Editing a nanobody against a DUF1249 domain-containing protein

The target is a DUF1249 domain-containing protein from a Gammaproteobacteria bacterium.

Target sequence: MLSDQLCATSWRARPRSFVSLMTLYESNYIRLGWVIPDLPHLPATAVAMVPGEPPLEASVRERSRYTTTLELSCLFLEAGGLARDPRLAIRVYHDARLVEACAAAGGDTGTQAGDSRWSSNMLLNKWLEYCADRGYRFALAPA

Starting nanobody, numbered sequentially along the chain: DVQLVESGGGLVQPGGSLRLSCAASESIIRRNNMAWYRQGPGEQRELVAVIFVSGFKMYADSVKGRFTISRDNAKNMVYLLMSNLRPEDTAVYYCNREGEYPWGQGTQVTVSS

Backbone model:
């Protein structure tokens, strides 16, 4: 059931875990692959669609041999403009096969650097699972 | 510096059609999501349509099925084709990069019998 899956993947269910941050980054890499299976060929901007769900936008900010930085957002058209919520900045380390959520500078809540990094990456981890479960996939079209 | 110029507005009867044009620099048109906004008499400015760099398009519910946004990178143009116009579509229409406040003069569309 969807509600059971959401409860099981809720980032607010934070058991005392022995999982290292690097293990979390490795999981993020695997899960990003579920949503963006061909990241090296992802266009600078792309949109993934699931019927009945908000569009998911990927926007590549920087691409190099060793890293890719991109932004993932759900899109909502509002009277005042296009809203992006959630909106996560993501860094991929290709050789190490790691993905981290970049800590957001500022915002409406102050956080400790360590706790903020852990919480942001747990959020990314659960969100990627949610997106994959809903069927979001940035499959490349044939050339 | 204002790099966007809207045109194509006018007076039209209900049910009629108009095509609005937005001229801009190549770097603006090709590299950005582009949007049309409108502001009716005594109303707040509202987003009407967005065309993404990818070609994906989104529309306000009030215009879906009647308006079509498009982009011509070769001519550095963004268009809004408006069909089956209604009196409530009367507004000044503005073009800009999505997320930027539209600063141009806009182009007036008036739908009146």
């Amino acid at each position: 059931m969807l509600s059971d899956q959401l409860c099981a993947t809720s980032w607010r269910a934070r058991p005392r875990s022995f999982v290292s941050l690097m293990t979390l980054y490795e999981s993020n890499y695997i899960r990003l692959g579920w949503v963006i299976p061909d990241l090296p060929h992802l266009p600078a901007t792309a949109v993934a669609m699931v019927p009945g769900e908000p569009p998911l936008e990927a926007s590549v900010r920087e691409r190099s041999r060793y890293t890719t930085t991109l932004e993932l957002s759900c899109l909502f058209l509002e009277a005042g403009g296009l809203a992006r919520d959630p909106r996560l900045a993501i860094r991929v380390y290709h050789d190490a096969r790691l993905v981290e959520a970049c800590a957001a500078a500022g915002g409406d809540t102050g956080t400790q650097a360590g706790d903020s990094r852990w919480s942001s990456n747990m959020l990314l981890n659960k969100w990627l699972e949610y997106c994959a479960d809903r069927g979001y996939r940035f499959a490349l079209a044939p050339a | 510096d204002v790099q966007l110029v809207e045109s194509g507005g006018g007076l039209v009867q209900p049910g009629g059609s108009l095509r609005l044009s937005c001229a801009a620099s190549e770097s603006i048109i090709r590299r950005n999501n582009m949007a049309w906004y409108r502001q009716g008499p005594g109303e707040q400015r509202e987003l009407v349509a967005v065309i993404f760099v990818s070609g994906f398009k989104m529309y306000a519910d009030s215009v879906k099925g009647r308006f079509t946004i498009s982009r011509d990178n070769a001519k550095n143009m963004v268009y809004l084709l408006m069909s089956n116009l209604r009196p409530e579509d009367t507004a000044v229409y503005y073009c800009n990069r999505e997320g930027e406040y539209p600063w141009g003069q806009g182009t007036q569309v008036t739908v009146s019998s």

Every structure and outcome here is a computational prediction, with no experimental check.

The first variant is V53H+F56Y, in the binder's CDR2. The starting design has no reliable placement on the target, so Val53 and Phe56 have no known partners. With these edits, the predicted complex is weaker. Both add polar ring atoms, but the placement stays uncertain and no contact explains the loss.

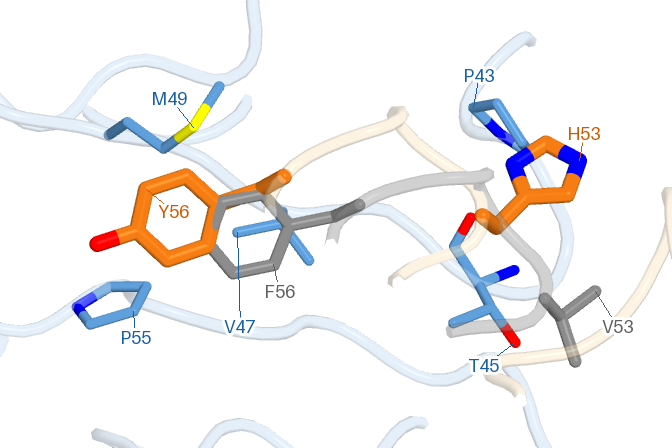
V53H+F56Y with target Thr45, Val47, Met49 and Pro55, showing old side chains in gray, new ones in orange and target residues in blue. Only one of the repeated predictions is pictured each time, with dashes for its possible hydrogen bonds; the text goes by what most predictions agree on, which may be fewer bonds.

V53Y+S54V+Y59I replaces three CDR2 residues with no established contacts. The prediction is weakened binding relative to the start. An aromatic ring at 53 and branched hydrophobic side chains at 54 and 59 still leave the binder without a defined site.

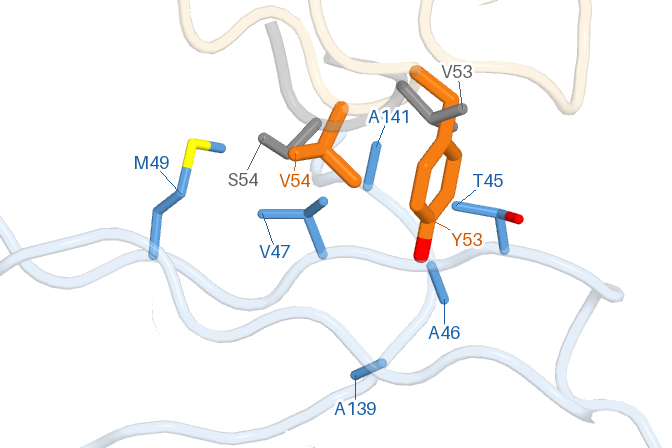
V53Y and S54V with target Thr45, Val47 and Met49, the old binder overlaid on the new pose.

S54W+E98A puts a large indole in place of Ser54 and removes the acid of Glu98 in CDR3, neither of which has an assignable partner. The pair is a probable impairment in the model. With no dependable pose, I can't separate the added bulk from the lost charge.

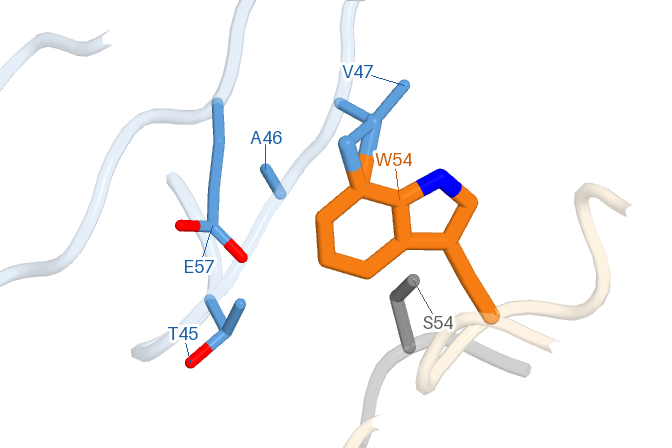
S54W with target Thr45, Ala46, Val47 and Glu57.

N33Q+F52Y+F56H+Y59F lengthens Asn33 in CDR1 and swaps three CDR2 aromatics, all without known contacts. Versus the starting design, it is predicted to bind worse. These fairly conservative changes leave the docking unresolved.

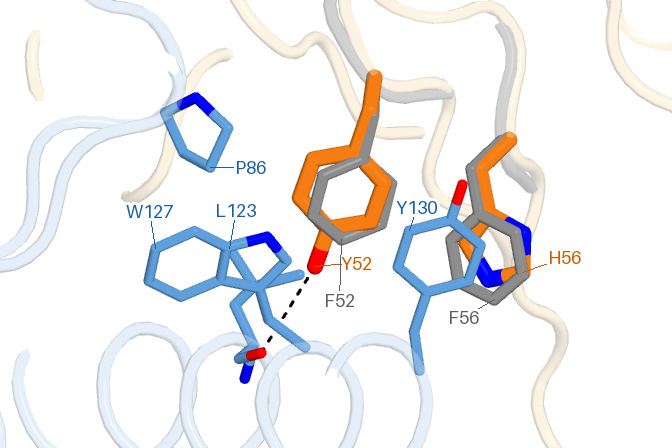
F52Y and F56H with target Pro86, Leu123, Trp127 and Tyr130, the old binder overlaid on the new pose.

F56W+Y59M enlarges one CDR2 ring and exchanges another for a flexible thioether, again with no old contacts to go on. When it is introduced, the modelled complex is weaker. Tryptophan offers more surface for packing, but finds no reliable partner.

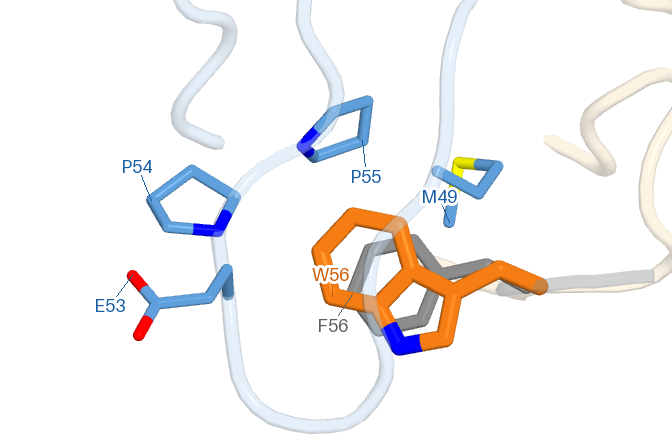
F56W with target Met49, Glu53, Pro54 and Pro55, the old binder overlaid on the new pose.

F52N+V53A shrinks two neighbouring CDR2 residues whose partners are unknown. The computed call is weakened binding. Less hydrophobic surface could be the reason, though the pose is too uncertain to tell.

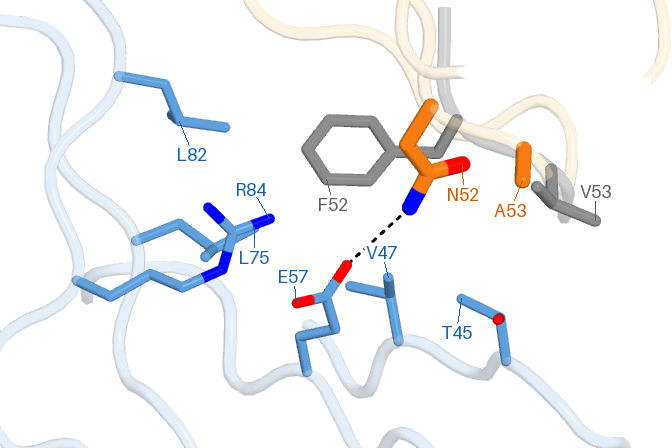
F52N+V53A with target Thr45, Val47, Glu57, Leu75, Leu82 and Arg84.

F56L+M58Y takes the ring from Phe56 and puts one in place of Met58, neither having defined contacts. The model makes this a probable impairment. Moving aromatic bulk along CDR2 does not settle the binder anywhere.

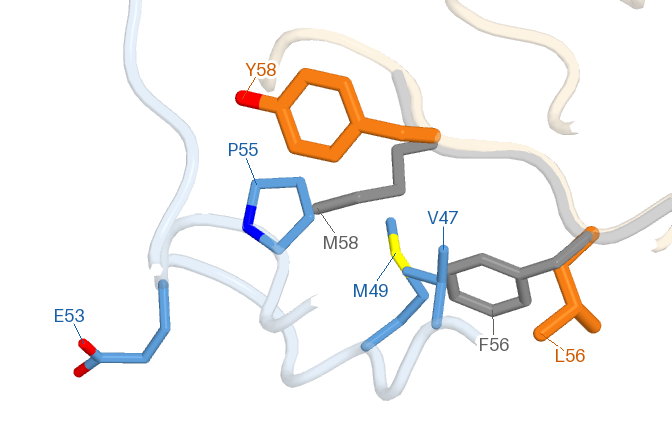
F56L+M58Y with target Val47, Met49, Glu53 and Pro55, the old binder overlaid on the new pose.

S54Q+E98D lengthens Ser54 and shortens Glu98 while keeping its charge, at positions still without assigned partners. Against the start, it is expected to bind worse. Changing the reach of these polar groups yields no trustworthy contact.

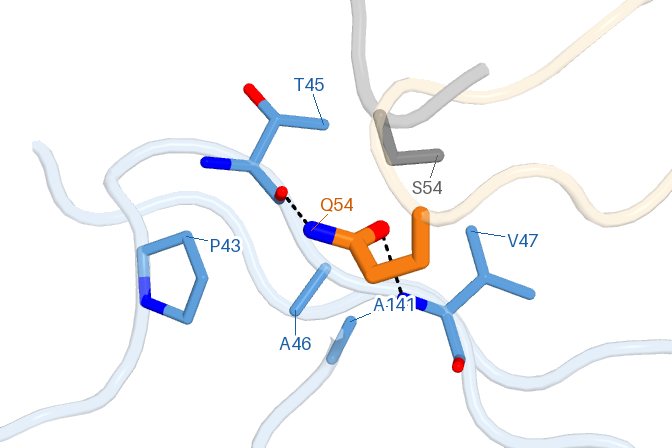
S54Q with target Pro43, Thr45, Ala46 and Val47.

F52E+V53Q+F56W makes two hydrophobic CDR2 positions polar and enlarges a third, none with known contacts. The predicted complex comes out weaker. The binder remains unplaced, so the cause is open.

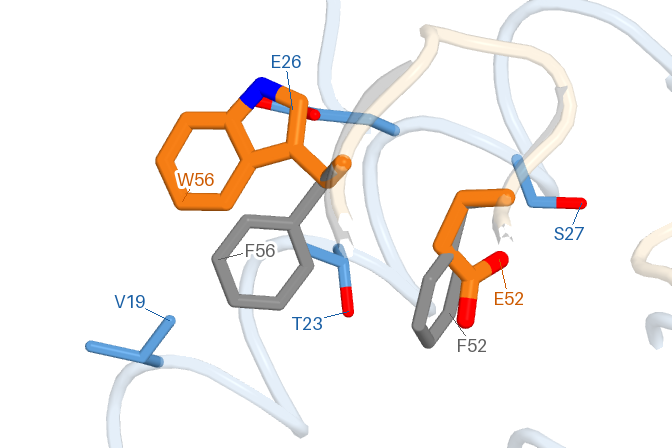
F52E and F56W with target Val19, Thr23, Glu26 and Ser27, the old binder overlaid on the new pose.

N33A+F52R trims Asn33 and gives position 52 a positive charge, with no established interactions for either old residue. Binding is predicted to weaken. Arginine can pair with acidic residues, but no dependable pairing appears.

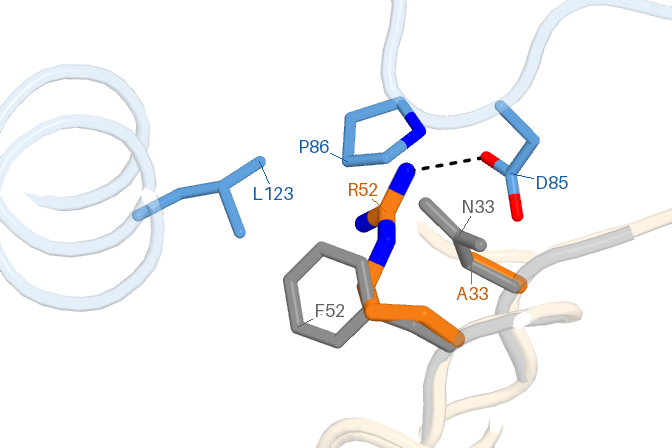
N33A+F52R with target Asp85, Pro86 and Leu123, the old binder overlaid on the new pose.

F56L+M58K revisits Phe56 and Met58, whose partners remain unknown, now with a charge at 58. It is a probable impairment in the prediction, and again the pose is unreliable. Both variants containing F56L fare poorly, but both also replace Met58, so leucine can't be singled out.

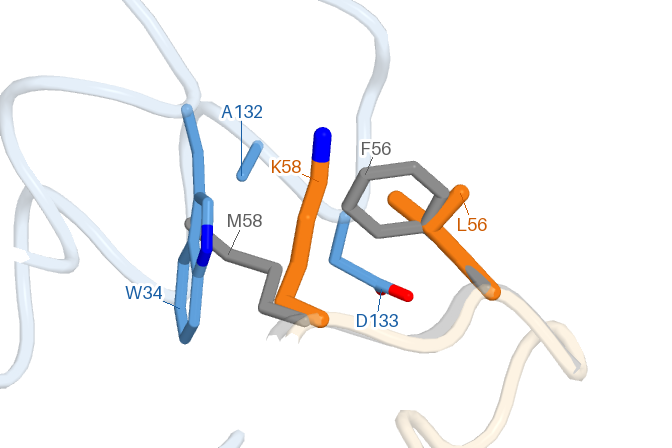
F56L+M58K with target Trp34, Ala132 and Asp133, the old binder overlaid on the new pose.

I29V+S54Y shortens Ile29 in CDR1 and puts a phenol ring in place of Ser54, neither with known contacts. Versus the start, it is predicted to bind better, and it becomes the best design so far with both edits carried forward.

There is now an interface to read. Binder Tyr54 rests against target Thr45 and Val47 and hydrogen bonds to Glu57, all on strands, while Val29 makes no consistent contact. Tyrosine plausibly fits because its ring covers nonpolar surface and its hydroxyl can reach the acid. The valine, tryptophan and glutamine tried earlier lack that arrangement, though all came with other edits, and an indirect contribution from I29V remains possible.

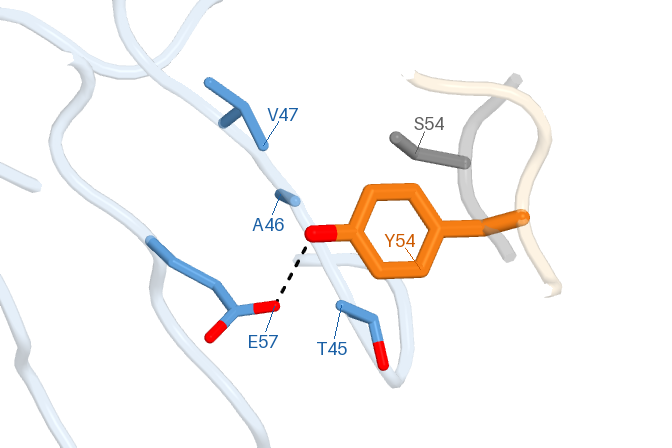
S54Y with target Thr45, Ala46, Val47 and Glu57.

F52Y+Y54D+Y59D+E98I changes four residues at this interface. Besides the Tyr54 contacts, binder Phe52 lies against target Leu75 and Leu82, Tyr59 grazes Leu77, and Glu98 leans on Leu82. With these edits, the predicted complex is much weaker, and the defined pose is lost. Asp54 would remove the ring and bring a negative charge near target Glu57, while Asp59 would put another beside a leucine. Either could hurt, but the four edits can't be separated.

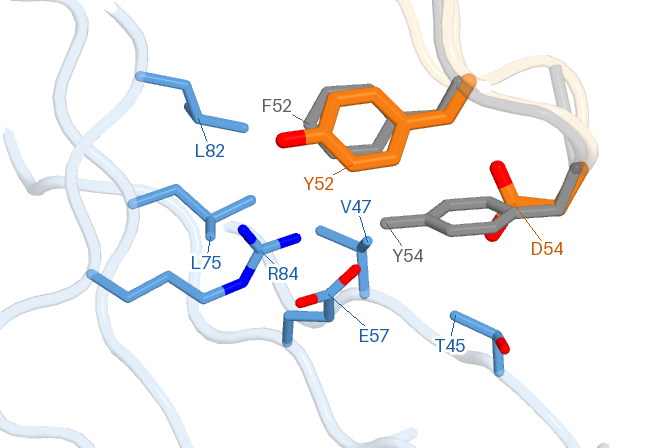
F52Y and Y54D with target Thr45, Val47, Glu57, Leu75, Leu82 and Arg84, the variant overlaid on the earlier design's pose.

Y54L+Y59K replaces the tyrosine on target Thr45, Val47 and Glu57 and the one brushing Leu77. The computed call is greatly weakened binding, with no reliable placement left. Leucine is hydrophobic but cannot hydrogen bond to Glu57, which suggests that nonpolar bulk at 54 is insufficient. Lysine near target Leu77 may share the blame.

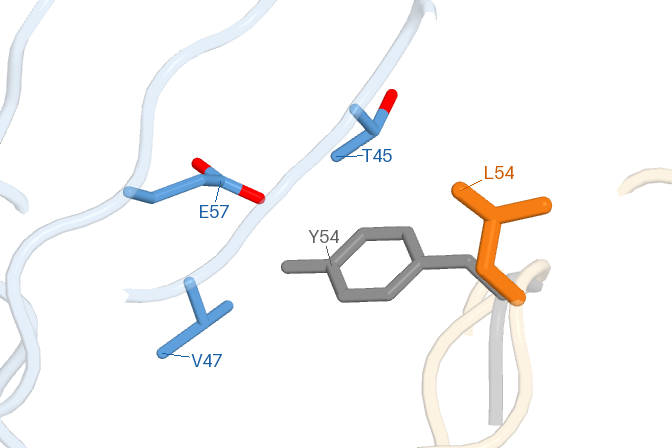
Y54L with target Thr45, Val47 and Glu57, the variant overlaid on the earlier design's pose.

F52E+Y54Q changes the ring on target Leu75 and Leu82 and the ring on Thr45, Val47 and Glu57. The model gives a probable impairment, and the pose becomes uncertain. Glutamine can donate a hydrogen bond but has no broad face for packing, and glutamate is likely a poor match for two leucines.

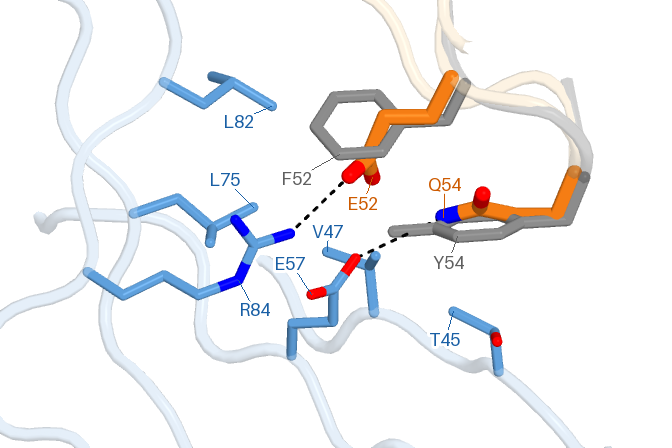
F52E+Y54Q with target Thr45, Val47, Glu57, Leu75, Leu82 and Arg84.

F52L+V53T+Y59V edits Phe52, on target Leu75 and Leu82, Val53, with no lasting contact, and Tyr59, at the edge of Leu77. Versus the best design so far, it is predicted to bind better, and all three edits are carried forward.

Leu52 keeps only Leu82, Thr53 has no regular partner, and Val59 still just brushes Leu77. Elsewhere, binder Phe56 picks up target Leu75 and binder Glu98 gains a hydrogen bond to the Leu82 backbone, while framework Glu46 loses contact with target Ala79. Smaller side chains may let the binder settle differently, but the gain belongs to the three edits together.

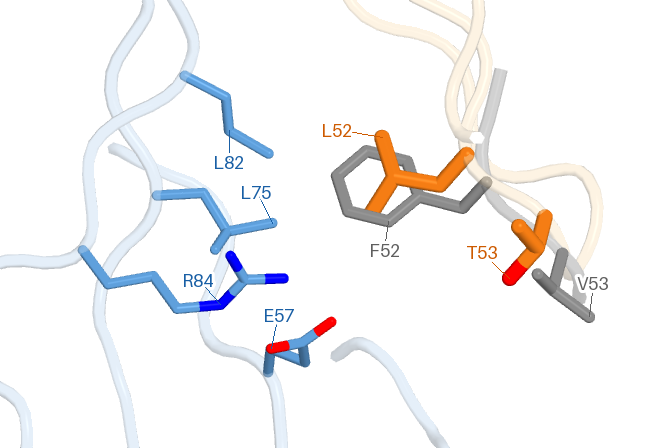
F52L and V53T with target Glu57, Leu75, Leu82 and Arg84.

N33E+K57T+E100G+Y101T changes Asn33 in CDR1, Lys57 in CDR2, and Glu100 and Tyr101 in CDR3, none of which touches the target consistently. When they are introduced, the predicted complex is tighter, and this becomes the best design so far with all four retained.

Binder Glu33 forms a salt bridge with target Arg84, while the other three positions still have no stable partners. Binder Glu46 regains target Ala79, and Leu52 loses Leu82. The new charge pair is the most direct explanation, since glutamate is longer than asparagine and complements arginine, but the other edits could help by altering the loops.

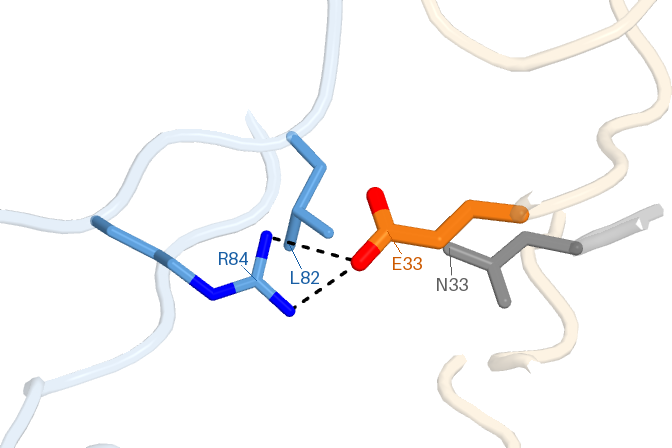
N33E with target Leu82 and Arg84.

E33N+Y54H+E98F replaces the acid paired with target Arg84, the tyrosine on Thr45, Val47 and Glu57, and Glu98, which lies against Gly81 and Leu82 and hydrogen bonds to the latter's backbone. Binding is predicted to weaken sharply, and the pose is no longer reliable. Asparagine cannot form the salt bridge, histidine has less reach than tyrosine, and phenylalanine has no polar side-chain group. Together they probably remove too many anchors.

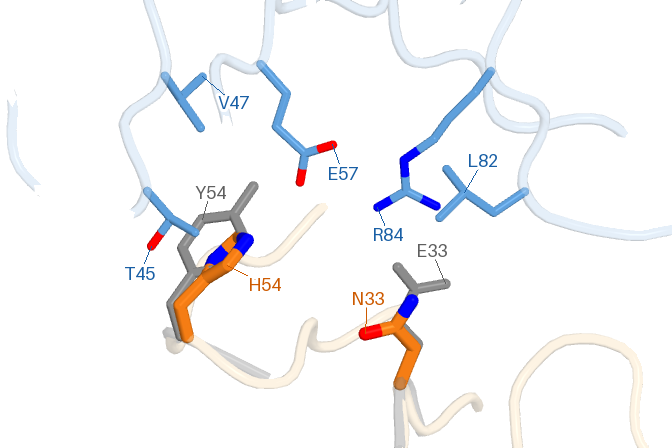
Y54H and E33N with target Thr45, Val47, Glu57, Leu82 and Arg84, the variant overlaid on the earlier design's pose.

The best design overall is therefore I29V+N33E+F52L+V53T+S54Y+K57T+Y59V+E100G+Y101T. It is predicted to bind far better than the start, with moderate confidence in the interface.

Final sequence: DVQLVESGGGLVQPGGSLRLSCAASESIVRRNEMAWYRQGPGEQRELVAVILTYGFTMVADSVKGRFTISRDNAKNMVYLLMSNLRPEDTAVYYCNREGGTPWGQGTQVTVSS

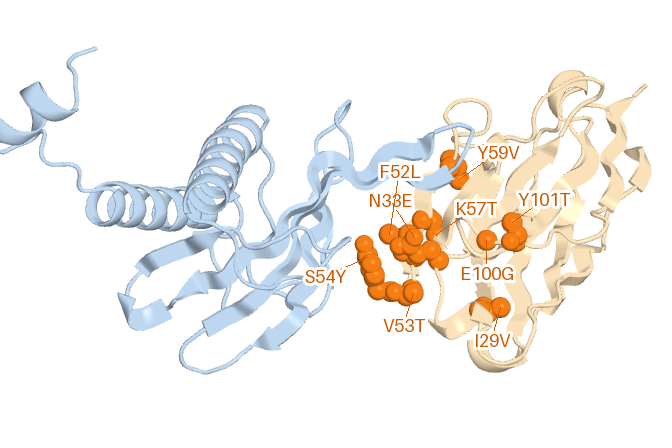
The final complex, with the target in pale blue, the binder in pale orange and side chains differing from the start as orange spheres.

For this target, the predictions favor a hydrophobic centre with matched polar contacts around it. Binder position 54 suits tyrosine, which covers target Thr45 and Val47 and hydrogen bonds to Glu57. Position 33 suits an acid that reaches target Arg84, and glutamate at 98 supplies packing on Gly81 and Leu82 plus a hydrogen bond to the Leu82 backbone.

The centre favors nonpolar side chains. Binder Phe56 contacts target Val47, Met49, Pro55 and Leu75, Met58 covers Pro55, Leu75, Phe76 and Leu77, and Val50 also meets Leu77. The framework joins in, with Leu47 against target Leu77 and Gly81 and sharing a backbone hydrogen bond with Ala79, the loop residue that binder Glu46 also touches. Smaller nonpolar residues are tolerated at 52 and 59.

The predictions argue against replacing binder Tyr54 or Glu98, removing the acid at 33, or placing charges at 52, 58 or 59 near the target's leucines. Every variant combines edits, and Phe56 and Met58 are varied only before a pose emerges, so these preferences remain inferences from combinations and modelled contacts.